# Fitting a nanobody to a leucine-rich repeat domain-containing protein

How does a binder cover a greasy patch of protein while accommodating the charged groups beside it? That is the problem at this site on a leucine-rich repeat domain-containing protein from the TACK group, where helices, a strand and loops bring hydrocarbon and charged side chains close together. All structures and binding outcomes here are computed, and none was measured in a laboratory.

Target sequence: MNILPHVVFSRKIDLLDLSKNFTGIFQKNPILIKISTIFVQNNCLSALLPTIVIDNMHREFLIEISTTKLKTTIRLYPLTDPDKTDGVKSSLALLTKYLLVIYPDLKITKSNIFDYIDGVISR

Starting nanobody: QLQLVESGGGLVQAGGSMRLSCAASRNIIVNGMGWHRQAPGKQRELVAKIFRTSTDYADSVKGRFTISRDNTKNTVYLQMNSLKVEDTAVYYCAATDVRVVQDYWGQGTQVTVSS

Modelled complex:
């Protein structure tokens, strides 16, 4: 597939505010997922999040957030290029729920992983 | 874990007001908080949510309902004004621990709006 797993949101996110309060996201079951910290680019328009997924293998990669005045996108960072497993897609879904909780007015406008997002946030 | 207990529901006439409370068993400073409702035979729907000072509401309740919280009392409120018969439902308090992205739910409180 040429398109990376991604989620698009309805507005800009202040990445400095996000980073100031980010203490990590951790799930142990059914798949271990750890998103430990956030590194914000000095222009504040993108950030990288080191991510660990342990399913059948130990996987380390980066999730990228990019933001403009019209939208914010999270996606797998292409240079780390992990296998696009259920666990890897679920890590994006966990970050999605995190963002929707801390930014109550935020809406998802587009995604190619809705099945994983629905499993995390629809209950 | 985190326990949530709703109170303040009951019977109210259309056009009336009611305030729901949700008491948490520990501080909720780092939690997203919200109210959901479920009418008979319908799916549970989001009514309002809050994180820190930021809020959002379902379109059906905008302008009539206000969510607020008092972190010193570990309590979340839903002020419901201009109540309509279609607001009749069981109202549930919900919390999300943002670090583990875990949801916690109260037992619900019945709100009945009579015409």
């Amino acid at each position: 597939m040429n398109i990376l797993p991604h989620v698009v949101f309805s507005r800009k996110i202040d990445l400095l505010d996000l980073s100031k309060n980010f203490t990590g996201i951790f799930q142990k079951n059914p798949i271990l997922i750890k998103i430990s910290t956030i590194f914000v680019q000095n222009n504040c328009l993108s950030a990288l999040l080191p991510t660990i997924v342990i399913d059948n293998m130990h996987r380390e990669f980066l999730i990228e957030i990019s933001t403009t005045k019209l939208k914010t996108t999270i996606r797998l960072y292409p240079l780390t290029d992990p296998d696009k497993t259920d666990g890897v897609k679920s890590s994006l879904a966990l970050l999605t729920k995190y963002l929707l909780v801390i930014y109550p007015d935020l809406k998802i406008t587009k995604s190619n992983i809705f099945d994983y997002i629905d499993g995390v946030i629809s209950r | 874990q985190l326990q949530l207990v709703e109170s303040g529901g009951g019977l109210v006439q259309a056009g009336g007001s009611m305030r729901l409370s949700c008491a948490a068993s520990r501080n909720i400073i780092v939690n997203g908080m919200g109210w959901h409702r479920q009418a008979p035979g319908k799916q549970r729907e989001l009514v309002a949510k809050i994180f820190r000072t930021s809020t959002d509401y379902a379109d059906s309740v905008k302008g009539r309902f206000t969510i607020s919280r008092d972190n010193t009392k570990n309590t979340v409120y839903l002020q419901m004004n201009s109540l309509k018969v279609e607001d009749t439902a069981v109202y549930y308090c919900a919390a999300t621990d943002v670090r583990v992205v875990q949801d916690y739910w109260g037992q619900g409180t019945q709100v009945t709006v009579s015409s």

Numbering runs sequentially along each chain and follows no antibody scheme. Each step edits the working design, the highest-ranked variant so far.

## Step 1: F51Y

What does adding a hydroxyl to this CDR2 ring do?

Prediction: F51Y is superior by the score and enters the working design. Like phenylalanine, tyrosine rests against the target's Val101, Ile102 and Pro104, so the contacts do not explain the gain.

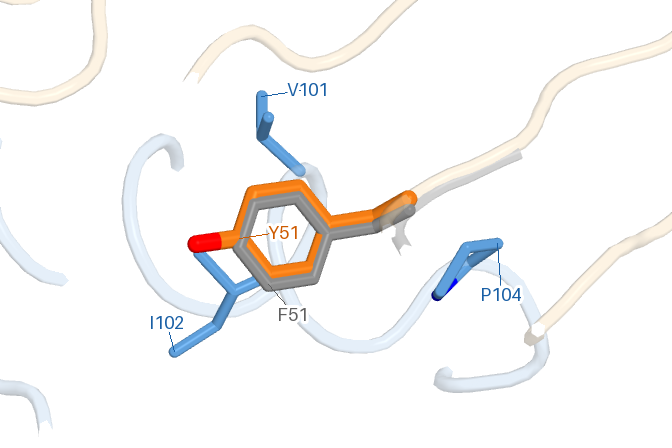
F51Y, with the old side chain gray, the new one orange, and target Val101, Ile102 and Pro104 blue. These views use one predicted model apiece and draw its polar contacts as dashes; the text follows the consensus of the predictions, so the two can differ.

## Step 2: D56Y and R99G

What follows from replacing two charges, one in CDR2 and one in CDR3?

Prediction: The pair is inferior by the score and is dropped. Binder Asp56 lies against target Pro104 and Asp105 and forms a salt bridge with Lys107. Tyrosine touches all three but cannot pair charges. Gly99 keeps arginine's backbone hydrogen bond to target Phe26. Either edit could be responsible.

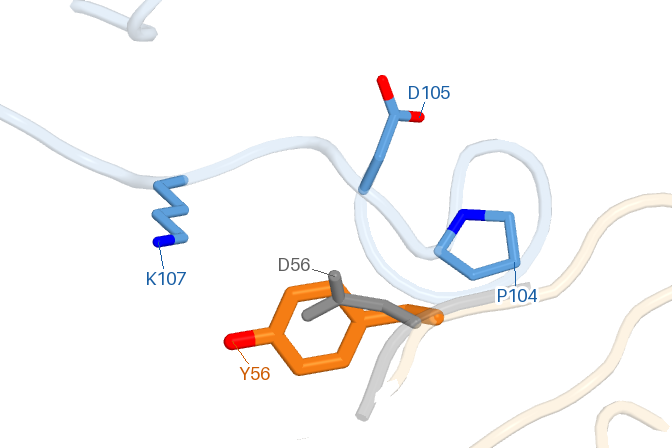
D56Y beside target Pro104, Asp105 and Lys107.

## Step 3: D56L

How does leucine fare in place of this aspartate?

Prediction: The score is about level, and Asp56 stays. Leucine retains only the contact with target Pro104, while binder Val98 and Val101 gain target Thr23 and Ile25, respectively. Either these gains compensate or the lost salt bridge contributes little.

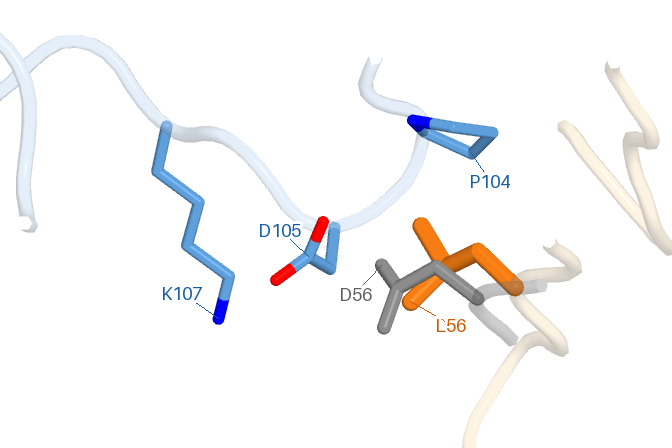
D56L with target Pro104, Asp105 and Lys107.

## Step 4: G32Y and D56R

What if CDR1 gains a ring while position 56 reverses its charge?

Prediction: Far inferior by the score, this variant is set aside. It cannot be placed reliably on the target. Tyrosine might crowd the spot where Gly32 grazes target Val101, or arginine might repel target Lys107, but neither idea is tested separately.

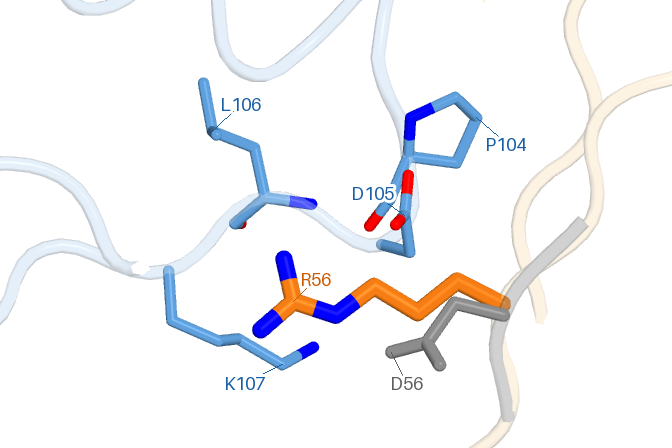
D56R laid onto the earlier design's pose, near target Pro104, Asp105, Leu106 and Lys107.

## Step 5: D56Y

What does tyrosine at 56 do on its own?

Prediction: D56Y is far inferior by the score and is not kept. Aspartate's contacts give way to an uncertain pose. Since leucine loses the salt bridge harmlessly, the ring's bulk is a likelier cause than the missing charge. Why the loss is milder alongside R99G is unclear.

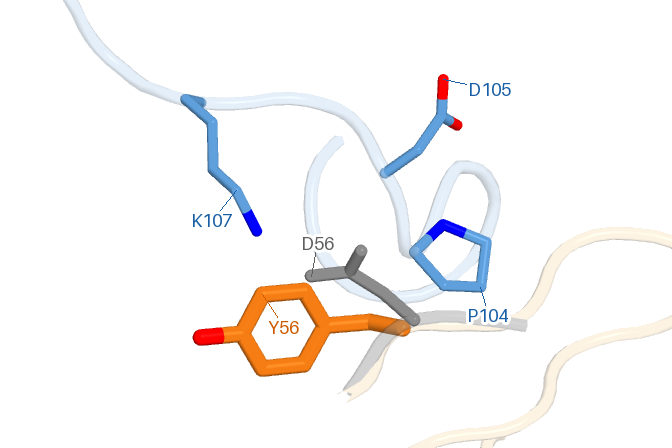
D56Y overlaid on the earlier design's pose, with target Pro104, Asp105 and Lys107.

## Step 6: I50E and R52S

How does CDR2 respond to gaining an acid and losing a base?

Prediction: By the score the result is far inferior, and both edits are discarded. Binder Ile50 only brushes target Pro104, as Arg52 does target Asn21, yet the variant finds no dependable pose. The original residues may help shape the loop.

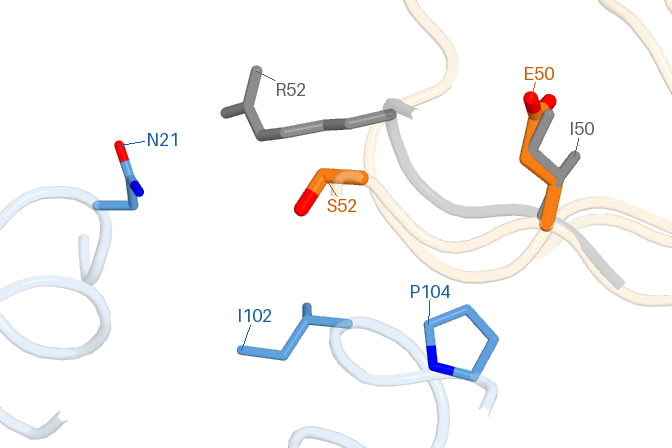
I50E and R52S laid onto the earlier design's pose, near target Asn21, Ile102 and Pro104.

## Step 7: V101Y

What happens when this CDR3 valine becomes aromatic?

Prediction: V101Y is inferior by the score, so valine remains. Valine sits against target Leu94 and Lys97. Tyrosine keeps Lys97 but trades Leu94 for Val120, suggesting that the ring does not settle into the same space.

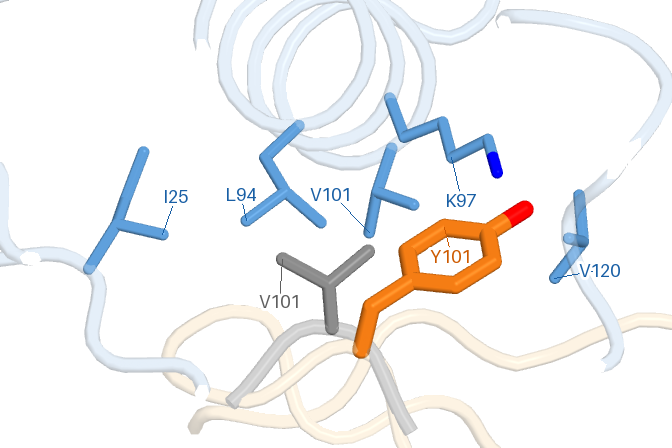
Binder V101Y among target Ile25, Leu94, Lys97, Val101 and Val120.

## Step 8: T96F

How does a phenyl ring compare with threonine near the start of CDR3?

Prediction: The ring proves far inferior by the score and is rejected. It preserves threonine's contact with target Val101 and adds Lys97. That extra contact may reflect crowding.

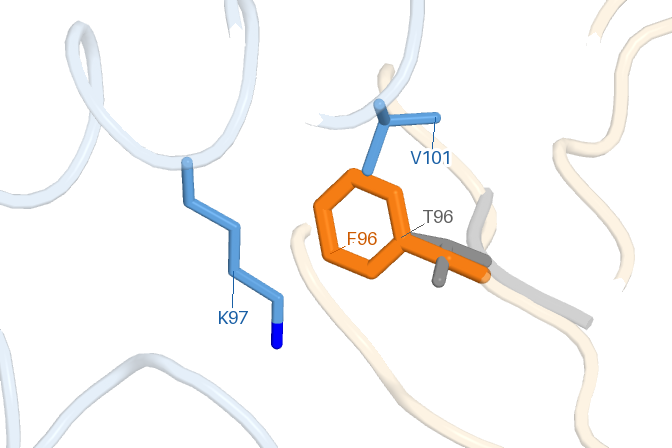
T96F next to target Lys97 and Val101.

## Step 9: T96I

What about isoleucine, which branches as threonine does?

Prediction: T96I is inferior by the score, leaving Thr96 in place. Both residues touch target Val101, so the contacts offer no explanation. Threonine's smaller size or its hydroxyl may matter.

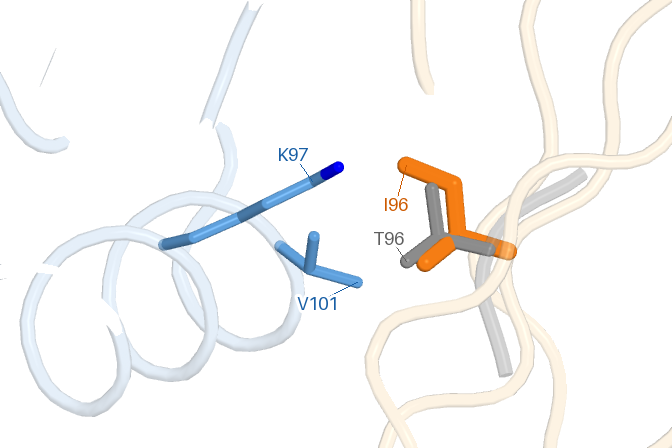
T96I facing target Lys97 and Val101.

## Step 10: D103E

Does lengthening a CDR3 acid by one carbon matter?

Prediction: The longer acid is far inferior by the score, and Asp103 is retained. Both form a salt bridge with target Lys97, and glutamate also lies against that residue. With the pairing intact, the cause is not evident, though the added length may strain the geometry.

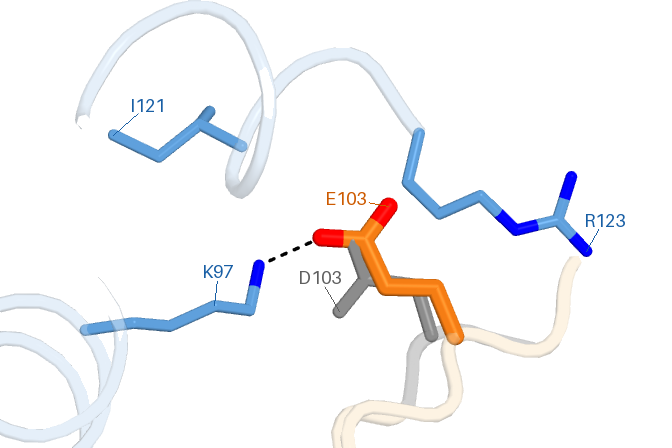
D103E with target Lys97, Ile121 and Arg123.

## Step 11: V100T

What comes of swapping a methyl for a hydroxyl in CDR3?

Prediction: The score rates V100T superior, and it is carried forward. Valine skims target Phe26, whereas threonine lightly touches Phe26, Gln27 and Leu94. Binder Val98 meanwhile loses target Val101. A polar group plausibly suits this position at the edge of the interface.

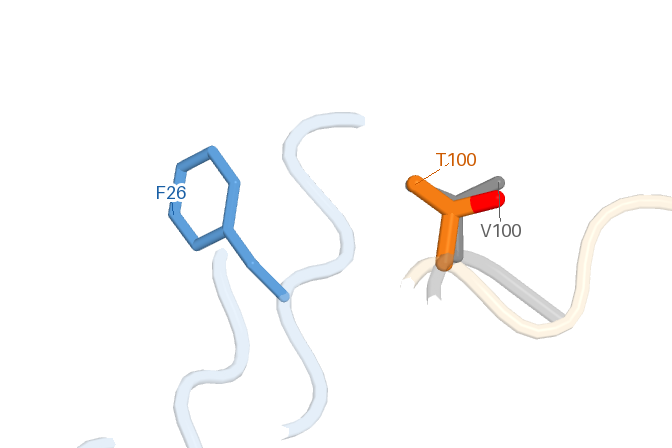
V100T beside target Phe26.

## Step 12: V101Y

With Thr100 now next door, how does tyrosine at 101 fare?

Prediction: Here V101Y is far inferior by the score and is left out. Tyrosine keeps target Lys97, adds a backbone hydrogen bond to it, and reaches Ile25 and Tyr98, while binder Val98 regains target Val101. Contact with target Leu94 is again lost. A longer list of contacts need not mean a better fit.

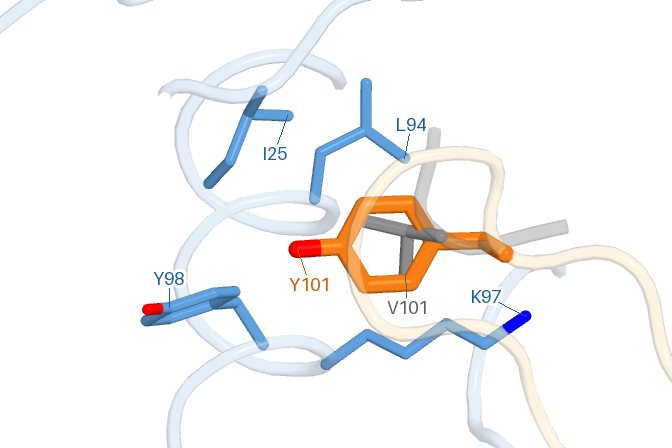
Binder V101Y among target Ile25, Leu94, Lys97 and Tyr98.

## Step 13: I50V and T55G

What is the effect of trimming two CDR2 side chains?

Prediction: The score is essentially unchanged, and the working design stands. Both positions only graze target Pro104 before and after, consistent with a minor direct role at the interface.

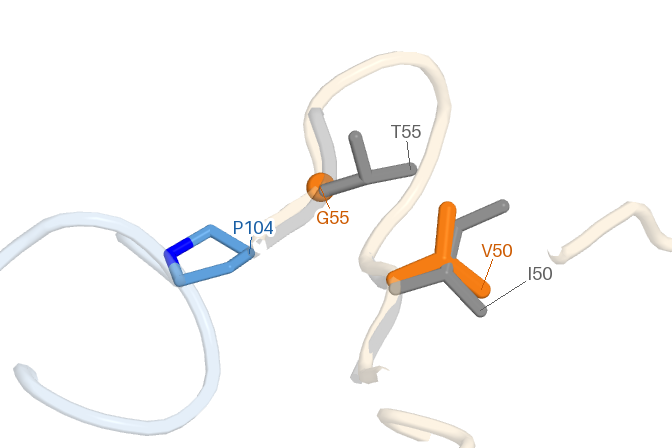
I50V and T55G near target Pro104.

## Step 14: R99E

What does reversing this CDR3 charge do?

Prediction: R99E roughly ties by the score and is not adopted. The backbone hydrogen bond to target Phe26 persists, glutamate adds a hydrogen bond to target Thr23, and binder Val101 gains target Tyr98. Position 99 seems to work mainly through its backbone.

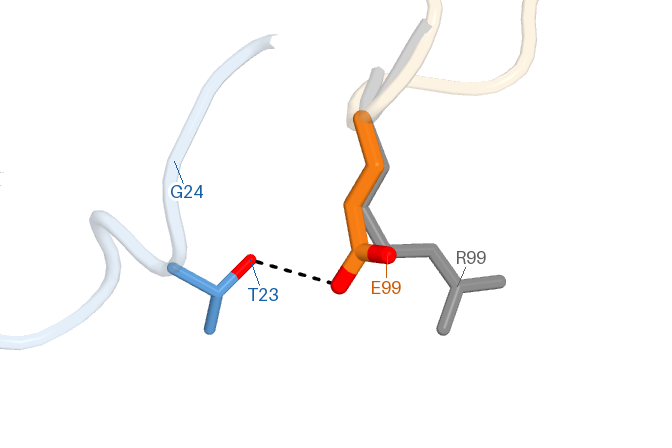
R99E alongside target Thr23 and Gly24.

## Step 15: Y51N and R99I

What if a small amide goes in at 51 and a hydrocarbon at 99?

Prediction: Together they are far inferior by the score, and neither is kept. No trustworthy pose emerges. Removing the ring that covers target Val101, Ile102 and Pro104 is a plausible cause, although isoleucine could also disturb the backbone bond to target Phe26.

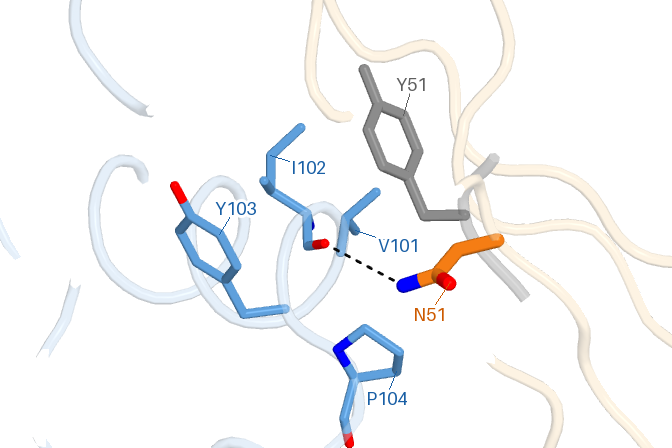
Y51N with target Val101, Ile102, Tyr103 and Pro104.

## Step 16: V30G and V101L

What results from shrinking a valine in CDR1 and extending one in CDR3?

Prediction: This variant is superior by the score and becomes the working design. Leucine keeps target Leu94 and Lys97, adds Ile25 and Tyr98, and makes a backbone hydrogen bond to Lys97. Binder Tyr51 loses target Val101. Position 30 has no consistent target contact as either residue, so leucine's fit is an appealing explanation, but the two effects are not separated.

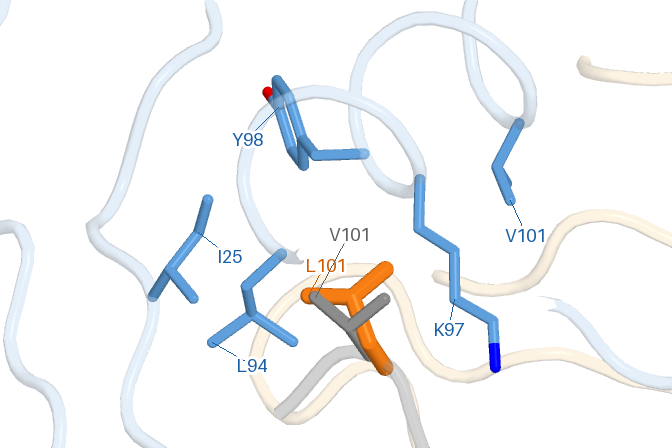
Binder V101L among target Ile25, Leu94, Lys97, Tyr98 and Val101.

## Step 17: T96H and L101Y

How do two polar rings perform in CDR3?

Prediction: They are far inferior by the score and are not carried forward. His96 adds target Lys97 to threonine's contact with target Val101. Binder Tyr101 holds target Ile25, Leu94 and Lys97 but loses Tyr98 and the hydrogen bond. Binder Tyr51 and Val98 both regain target Val101. Rings fare poorly at each position in earlier steps, so both edits may contribute.

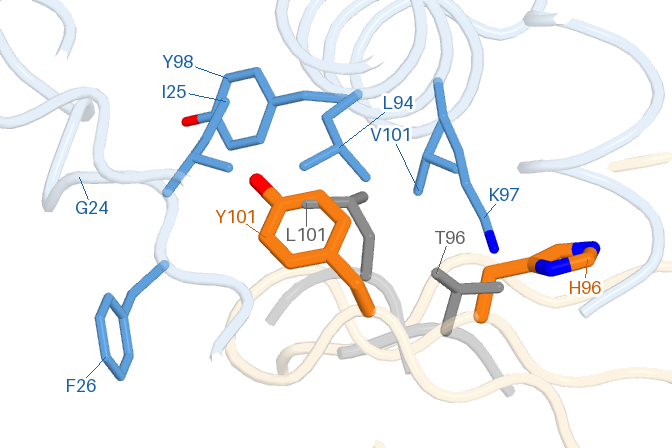
T96H and L101Y with target Ile25, Phe26, Leu94, Lys97, Tyr98 and Val101.

## The resulting design

The best design overall comes from step 16 and carries V30G, F51Y, V100T and V101L. It is far superior to the start by the score, and its interface is predicted with confidence.

Final sequence: QLQLVESGGGLVQAGGSMRLSCAASRNIIGNGMGWHRQAPGKQRELVAKIYRTSTDYADSVKGRFTISRDNTKNTVYLQMNSLKVEDTAVYYCAATDVRTLQDYWGQGTQVTVSS

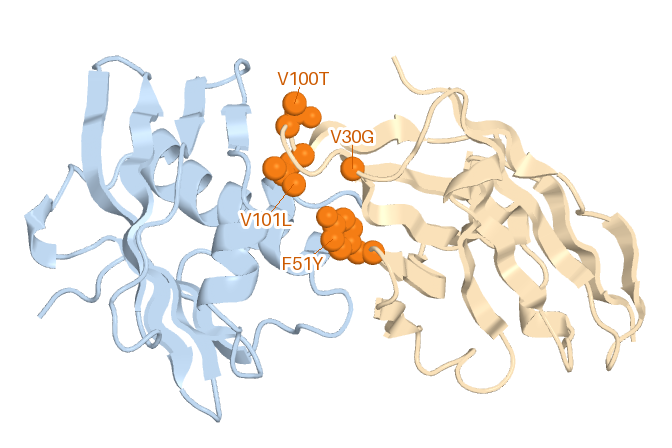
The final complex, with the target pale blue, the binder pale orange and side chains that differ from the start as orange spheres.

## What this target wants from a binder

In CDR2, the predictions favor tyrosine at 51 against target Ile102 and Pro104, with binder Lys49 and Ser54 also meeting that proline. Position 56 suits a modest side chain: aspartate pairs with target Lys107, though leucine does about as well.

In CDR3, they favor a small threonine at 96 against target Val101, and aspartate at 103 for the salt bridge to target Lys97. Binder Val98 covers target Tyr98, the backbone at 99 bonds to target Phe26, and threonine is preferred to valine at 100. Position 101 suits an aliphatic side chain, with leucine, tested only alongside Gly30, spanning target Ile25, Leu94, Lys97 and Tyr98.

The predictions disfavor tyrosine at 56 or 101, larger residues at 96 and glutamate at 103, as well as the pairs G32Y with D56R, I50E with R52S, and Y51N with R99I. At this site, they appear to reward a side chain's size and shape more than the number of neighbors it touches.